Mutations in a minibinder against a Streptomyces TetR family regulator

This site asks a binder to cover aromatic and aliphatic side chains while also accommodating the arginines, glutamines and aspartate that lie among them. Burying hydrocarbon is generally favorable, but taking water away from a polar group carries a cost unless a new partner replaces it. The target is a TetR family transcriptional regulator from Streptomyces, and the binder is a helical minibinder of 91 residues.

Target sequence: MNTEHFLAYVDGRQIRWRLALEQCINEAGTDPRARLLAIFDALRSCAASQQGLRSFSFTHAITELAGPQDPVRAMVTTHKETLRQQMLELSEATGTPDPDLLTDQLLLVYEGAIANHAFGNVDNATDKAHTTARQLIAAASPLPLNTFLVDRDPESPLP

Starting binder: GEAARQYVLDELERIVFALDADPASEAVYTQDAIDNLFLTAFALDLGGIKNAIKIAKAVVKDLRKAVKYEGIDQELLDSQEENLEIIKRMQ

A model of the two together, with the target as the first chain:
Amino acid sequence: MNTEHFLAYVDGRQIRWRLALEQCINEAGTDPRARLLAIFDALRSCAASQQGLRSFSFTHAITELAGPQDPVRAMVTTHKETLRQQMLELSEATGTPDPDLLTDQLLLVYEGAIANHAFGNVDNATDKAHTTARQLIAAASPLPLNTFLVDRDPESPLP
Amino acid sequence: GEAARQYVLDELERIVFALDADPASEAVYTQDAIDNLFLTAFALDLGGIKNAIKIAKAVVKDLRKAVKYEGIDQELLDSQEENLEIIKRMQ
């Protein structure tokens, strides 16, 4: 088994996951908030599948075994950076005033769900991550319609 | 020694190619076996014999299920069981 074959295999597993994410995002339609939440739909569906989150256990095992200078670690890091950039673009599309913060909050929830699912210390970790992501997205992009109608009564001055 | 290590690495690669070419290559236990075969080889390349033994045991477990439920050739399981015993003697 040579290094080039191993690196190609690792890269292929990472690309396959990103394609699955893209499919879920496309299926969510045109609403930016639904598209961003689709990443957590995909994670939840993966956890419920027969294979579960085993692909993430494979990636974790690589990073535990590899030294800091190993090319496979750089490859995994590049894939994580690609995911962050994708989340950032989706967060920007929501109109949030702080897309970097929302992205990093969602990445923490994403990685925390995977880790706690693997350890078994958080029941239904990916379901709770989905709920948390929905709450973070809503808080970052509130729906002002009801507030606007109440605050804009023409016969009552705004405070 | 080194000849035994190289024999094991060559057999791990042969098993991976056989599994990847099999019609069942996308099946759950076969995919898990392929993943863990790559990790066994990686651990051996790093000199982590204890890690390699642990992961090679997981490969045997996955291949037993792949043979039973996914139509994988018994010879691939037999080869990996032999590899596991060779790796254990490297300690």
């Amino acid at each position: 088994m040579n290094t080039e074959h191993f690196l190609a295999y690792v890269d292929g597993r990472q690309i396959r996951w990103r394609l699955a994410l893209e499919q879920c995002i496309n299926e969510a339609g045109t609403d930016p908030r639904a598209r961003l939440l689709a990443i957590f739909d995909a994670l939840r569906s993966c956890a419920a599948s027969q294979q579960g989150l085993r692909s993430f256990s494979f990636t974790h095992a690589i990073t535990e075994l590899a030294g800091p200078q190993d090319p496979v670690r750089a490859m995994v890091t590049t894939h994580k950076e690609t995911l962050r950039q994708q989340m950032l673009e989706l967060s920007e599309a929501t109109g949030t005033p702080d897309p970097d913060l929302l992205t990093d909050q969602l990445l923490l929830v994403y990685e925390g769900a995977i880790a706690n699912h693997a350890f078994g210390n958080v029941d239904n970790a990916t379901d709770k991550a989905h709920t948390t992501a929905r709450q973070l997205i809503a808080a970052a992009s509130p729906l002002p319609l009801n507030t606007f109608l109440v605050d804009r009564d023409p016969e009552s001055p705004l405070p | 020694g080194e000849a035994a290590r190289q024999y094991v690495l060559d057999e791990l690669e042969r098993i991976v190619f056989a599994l990847d070419a099999d019609p069942a290559s996308e099946a759950v236990y076969t995919q898990d076996a392929i993943d863990n075969l790559f990790l066994t080889a990686f651990a051996l390349d790093l000199g982590g014999i204890k890690n390699a033994i642990k992961i090679a045991k997981a490969v045997v477990k996955d291949l037993r299920k792949a043979v039973k439920y996914e139509g994988i050739d018994q010879e691939l399981l037999d080869s990996q069981e032999e590899n596991l015993e060779i790796i254990k003697r490297m300690q």

The binder's second helix lies across the site, flanked by helix 1 near the target's N-terminus and helix 3 near target L65. Each candidate is made from, and compared with, the best design so far, called the template. Mutations are always in the binder. All structures here are computational predictions, and the outcomes come from scoring their interfaces rather than from measurement.

The first candidate, L39V/F42Y, has much weaker predicted binding. In the template these helix 2 residues cover a largely hydrophobic patch, L39 against target F58 and A61, and F42 against target F6, I62, L65, A66, D70 and V72. The variant cannot be placed reliably. A shorter side chain at 39 or a buried hydroxyl at 42 could each be responsible.

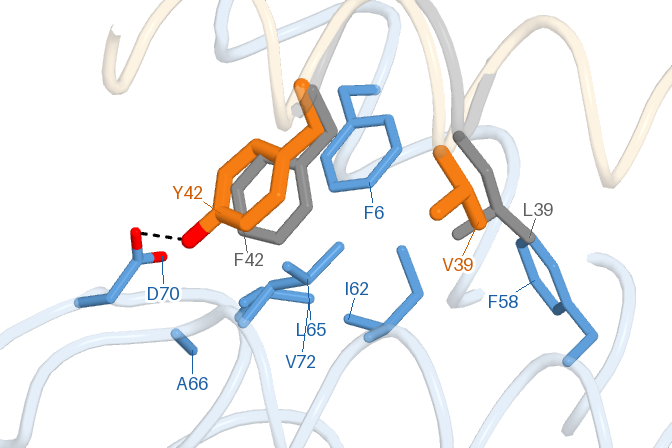
L39V/F42Y, with old side chains in gray, new ones in orange, and target residues including F6, F58, I62 and L65 in blue. Each close-up shows one of several predicted models, with close polar atoms joined by dashes; some don't hold up in repeat predictions, and the text doesn't count them.

With V28->N, early in helix 2, the modelled interaction gets weaker. Valine rests against target Q50 and Q51, whereas the asparagine variant has no dependable pose. Although an amide could hydrogen-bond to glutamine, this spot may prefer a small nonpolar group against the glutamines' methylenes.

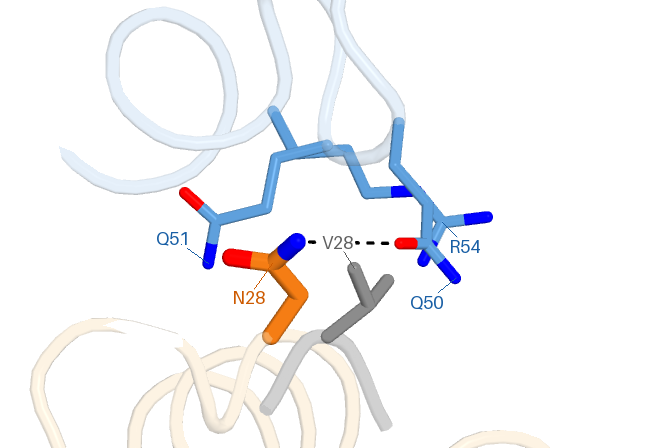
V28->N beside target Q50, Q51 and R54.

F17N/V28E is far inferior by the score. It removes the helix 1 ring that lies against target H5 and puts a charge where valine meets target Q50 and Q51. The resulting placement is uncertain, but losing nonpolar contact at two separate points is a plausible cause.

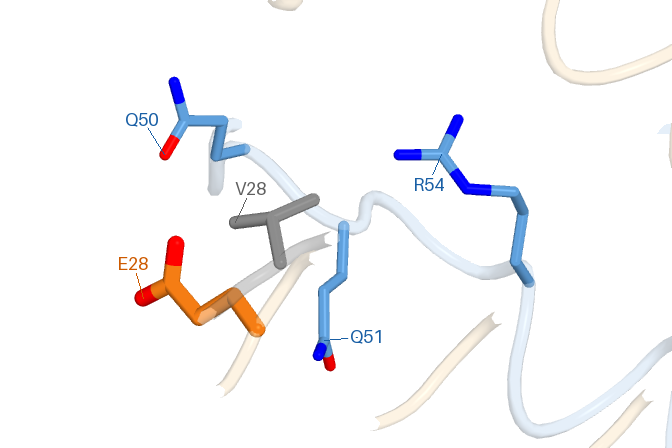
V28->E with target Q50, Q51 and R54.

L9F/L12K, in helix 1, is predicted to destabilize the complex greatly. Both leucines only graze target M1, and the variant yields no trustworthy arrangement, so the contacts explain little. The leucines may instead help hold the binder's own helices together.

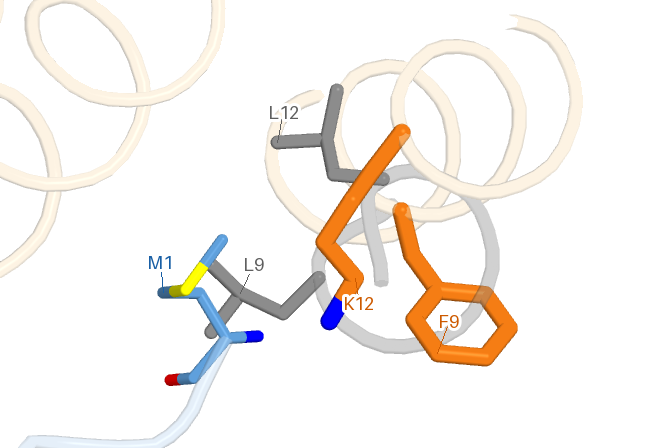
L9F/L12K near target M1.

I55->Y, in helix 3, makes predicted binding much stronger. Isoleucine scarcely reaches target L65, while the longer tyrosine settles against target A61. The ring probably extends coverage of the hydrophobic patch, outweighing a lost contact between binder E13 and target M1. This candidate becomes the template.

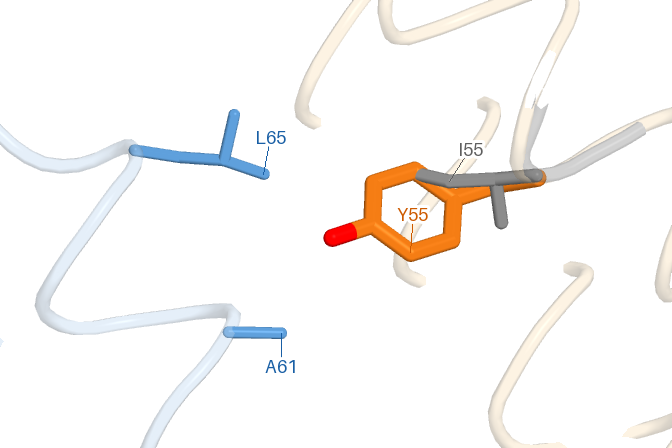
I55->Y next to target A61 and L65.

After Y29->L, in helix 2, the modelled interaction gets much weaker. Tyrosine just brushes target Q50, and leucine makes no lasting contact. Other contacts actually appear, including a hydrogen bond from binder Q31 to target Y9, so the interface offers no clear explanation for so large a loss.

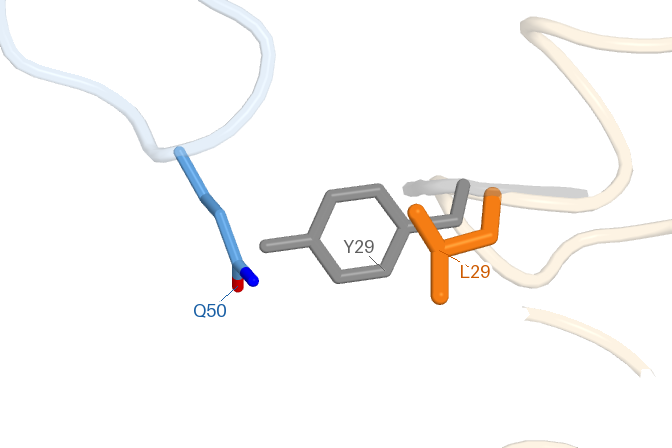
Y29->L near target Q50.

D35->W, midway along helix 2, is far inferior by the score. Aspartate touches target F58, hydrogen-bonds to Y9 and forms a salt bridge with R13. Tryptophan spreads over target Y9, V10, R13, S55, F58 and I62 but makes neither polar bond, and binder N51 and Y55 lose their target contacts. Its bulk may ease helix 3 away, and new hydrogen bonds elsewhere evidently do not compensate.

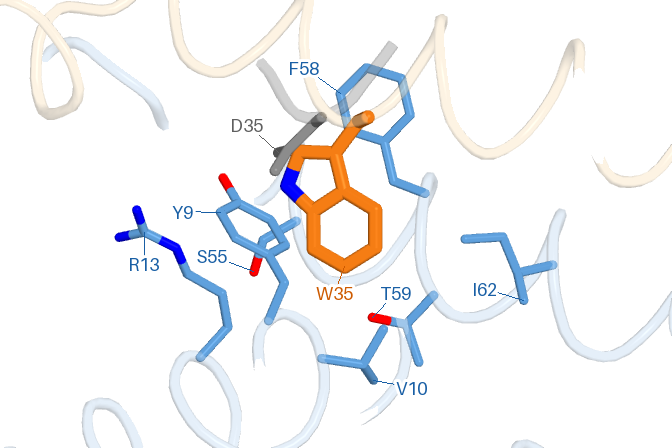
D35->W among target residues including Y9, R13, F58 and I62.

Predicted binding is much weaker with F42->D. The template's phenylalanine nestles among target F6, I62, L65, A66 and D70, and no convincing pose emerges without it. Aspartate would leave much of that space empty and bring a negative charge into greasy surroundings near target D70.

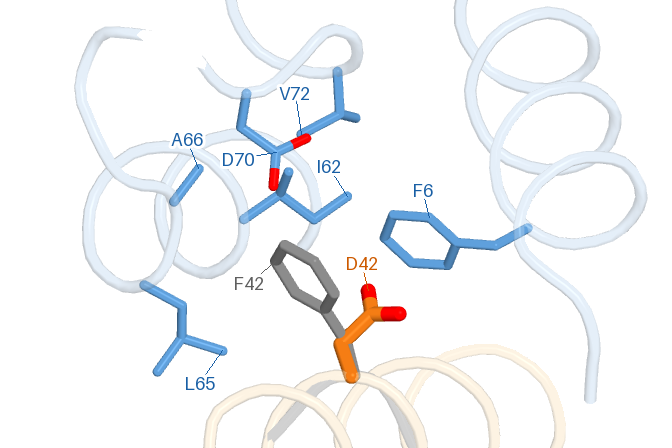
F42->D laid onto the template's pose, with target F6, I62, L65, A66, D70 and V72.

Y29->I is predicted to destabilize the complex substantially. Like leucine, isoleucine gives up the tyrosine's glancing contact with target Q50. Helix 2 gains some contacts, while binder Y55 leaves target A61. Since both aliphatic replacements fare badly, the tyrosine may support the binder's shape or orientation, though the contacts do not establish this.

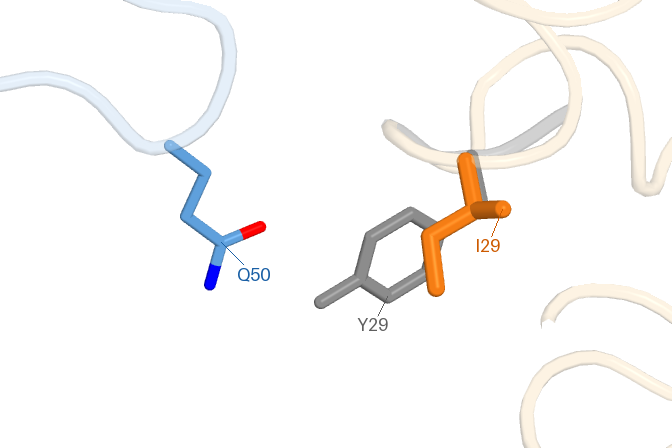
Y29->I with target Q50.

D20Q/G48N is superior by the score. Neither original residue holds a target contact. Now Q20 in helix 1 lightly touches target H5 and Y9, and N48, in the loop before helix 3, skims target L65. Binder E13 also regains target M1, and binder L39 reaches target I62. The benefit may come from snugger overall seating and cannot be assigned to either mutation alone. Both enter the template.

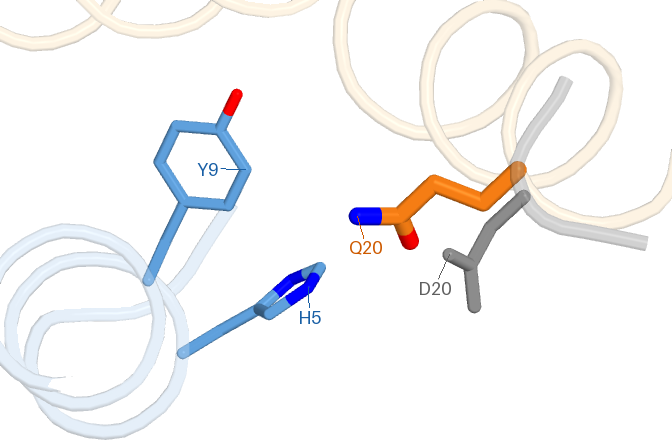
D20->Q beside target H5 and Y9.

The modelled interaction gets weaker with F38M/D45P, both in helix 2. Binder F38 lies among target M1, H5, F6, Y9 and F58, and methionine keeps all but H5. Proline loses the aspartate's faint contact with target M1, while binder A41 and F42 lose target M1 and V72, respectively. A flexible chain may fill the aromatic cluster less well, or proline, lacking a backbone NH, may distort the helix end.

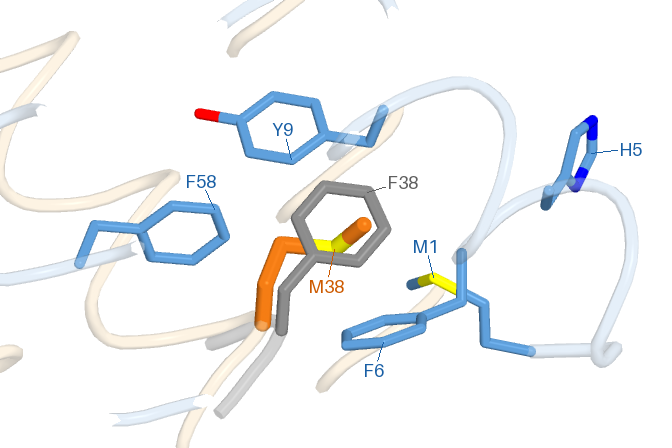
F38->M among target M1, H5, F6, Y9 and F58.

F38P/F42E gives much weaker predicted binding. The two rings together span the target from M1 and Y9 across to L65 and V72. Neither replacement keeps a stable contact, and the binder adopts a different pose. That is consistent with putting a helix breaker and a charge into its main hydrophobic face.

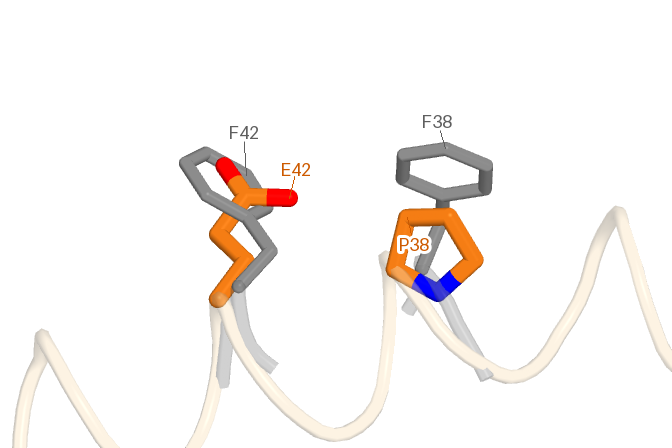
F38P/F42E with the old binder laid onto the new pose and no target residue close enough to draw.

D35->E is inferior by the score. Glutamate retains the salt bridge to target R13 and the contact with F58, but lies against Y9 without the aspartate's hydrogen bond. Binder L39 also loses target I62. Charge alone therefore seems insufficient, and the shorter aspartate probably positions its carboxylate to serve both polar partners.

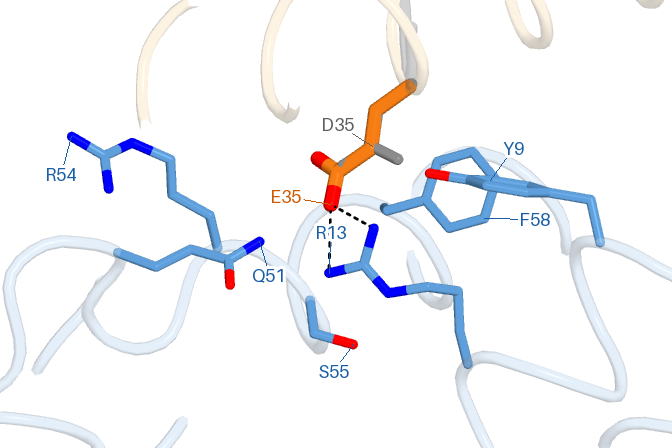
D35->E with target residues including Y9, R13 and F58.

I34->V leaves predicted binding about the same. Either side chain at this helix 2 position leans on target Y9, suggesting that the extra carbon of isoleucine adds little. The template keeps I34.

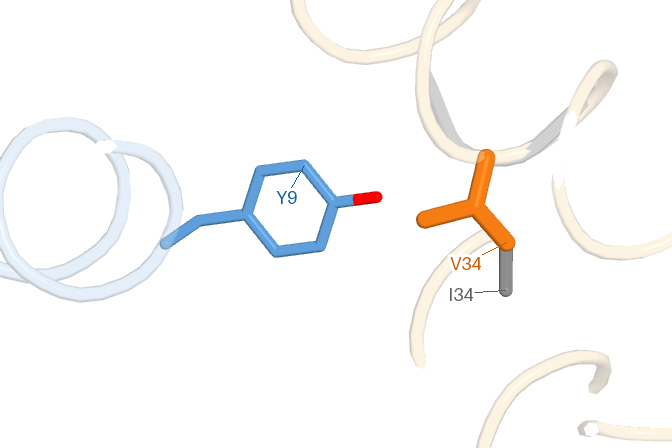
I34->V against target Y9.

D45->M, near the end of helix 2, is predicted to stabilize the complex. Where aspartate hardly meets target M1, methionine lies along target N2, T3 and F6. Helix 1 adjusts too: binder L9 engages target M1 as binder V16 draws back, and binder E13 hydrogen-bonds to target H5. A long, uncharged side chain seems well suited to this edge of the aromatic cluster. The mutation joins the template.

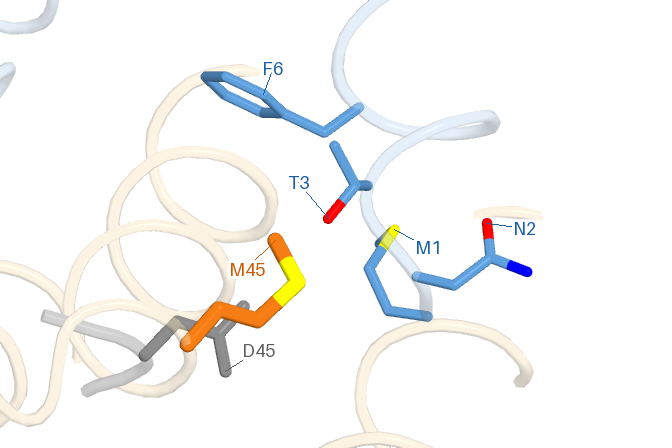
D45->M alongside target M1, N2, T3 and F6.

With L39W/M45T the modelled interaction gets far weaker. Leucine fits against target F58, A61 and I62, whereas tryptophan, in a shifted pose, meets target Q51, R54, S55 and F58 and hydrogen-bonds to Y9. Threonine keeps none of the methionine's contacts, and binder L9 loses both its packing and its backbone hydrogen bond with target M1. Excess bulk at 39 and lost reach at 45 may both contribute.

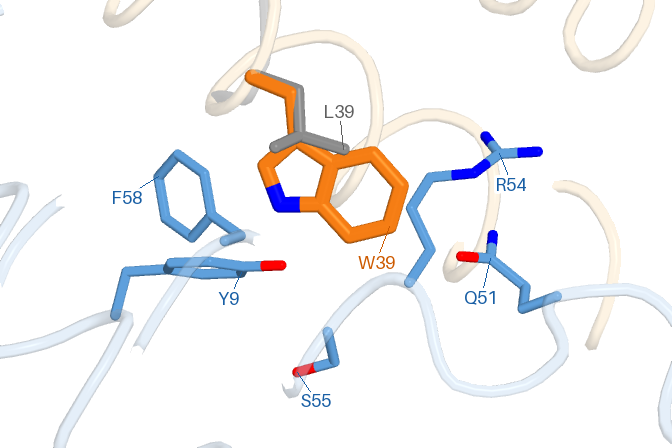
L39->W with the old binder laid onto the new pose, showing target Y9, Q51, R54, S55 and F58.

F42->K is far inferior by the score. The ring it removes sits against target F6, L65, A66, D70 and V72, and the variant's position is unresolved. Lysine could in principle pair with target D70, but charges of both signs fare poorly here, which points to a need for nonpolar burial.

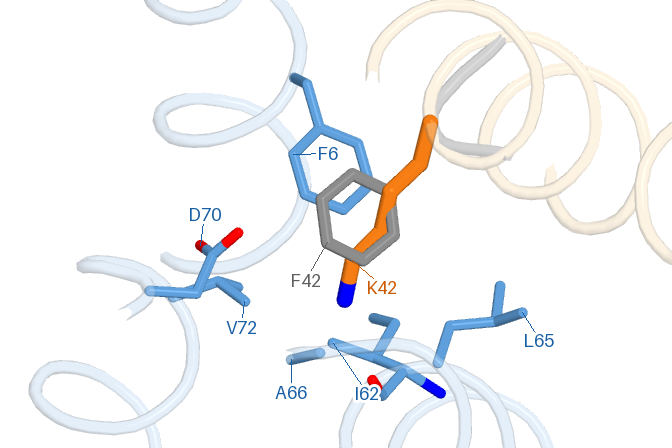
F42->K laid onto the template's pose, with target F6, I62, L65, A66, D70 and V72.

For V16Y/D35W, the modelled interaction is essentially unchanged. Valine in helix 1 only skirts target M1 and H5, while tyrosine lies against target H5 and Y9. Tryptophan gives up the salt bridge but this time preserves a hydrogen bond to target Y9, and it contacts R13, R54, S55 and F58 without costing helix 3 its contacts. Either Y16 or the mutations carried forward since the earlier D35->W candidate could account for the tolerance. The template stays as it is.

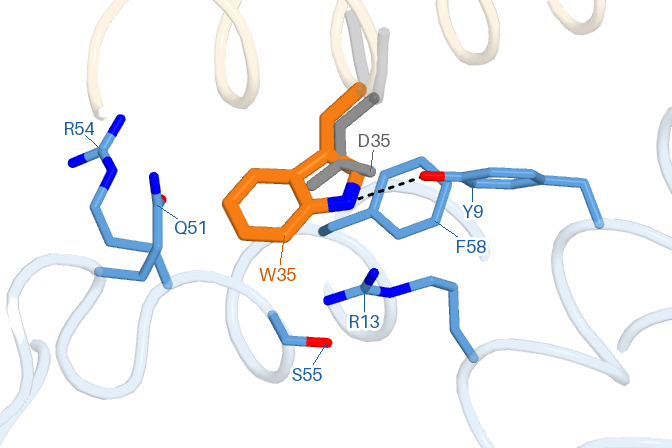
D35->W among target Y9, R13, Q51, R54, S55 and F58.

The best design of the series carries D20Q/D45M/G48N/I55Y. Its interface is modelled with confidence, and its predicted binding is much stronger than that of the start.

Final binder: GEAARQYVLDELERIVFALQADPASEAVYTQDAIDNLFLTAFALMLGNIKNAIKYAKAVVKDLRKAVKYEGIDQELLDSQEENLEIIKRMQ

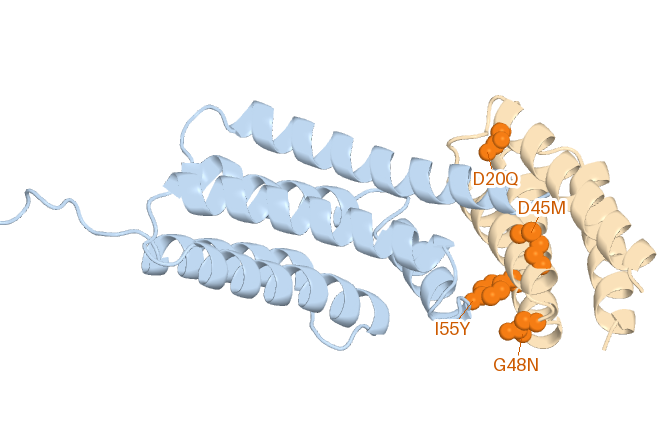
The whole final complex, with the target in pale blue, the binder in pale orange and the side chains that differ from the start as orange spheres.

Against this target, the predictions favor a continuous hydrophobic face on binder helix 2. That means phenylalanine at 38 for the target's aromatic cluster, leucine at 39 for target F58, A61 and I62, and phenylalanine at 42 between target F6, L65 and V72. They also favor extending this face with methionine at 45, toward the target's N-terminus, and tyrosine at 55, which rests on target L65 in the final model. Binder Q20 and N48 are supported only as a pair.

Around that core, the best model matches binder D35, D32 and E26 with target R13, R54 and R16, respectively. Of these binder positions only 35 is varied, and aspartate, which also hydrogen-bonds to target Y9, is the safest choice there, with tryptophan breaking even in just one setting. Binder position 34 accepts isoleucine or valine. The predictions favor keeping binder V28 and Y29 and, on the less direct evidence of paired mutations, L9, L12 and F17. They argue against charge at 42 and, more tentatively, against proline in helix 2 or a change of size at 39, even when a larger side chain touches more of the target.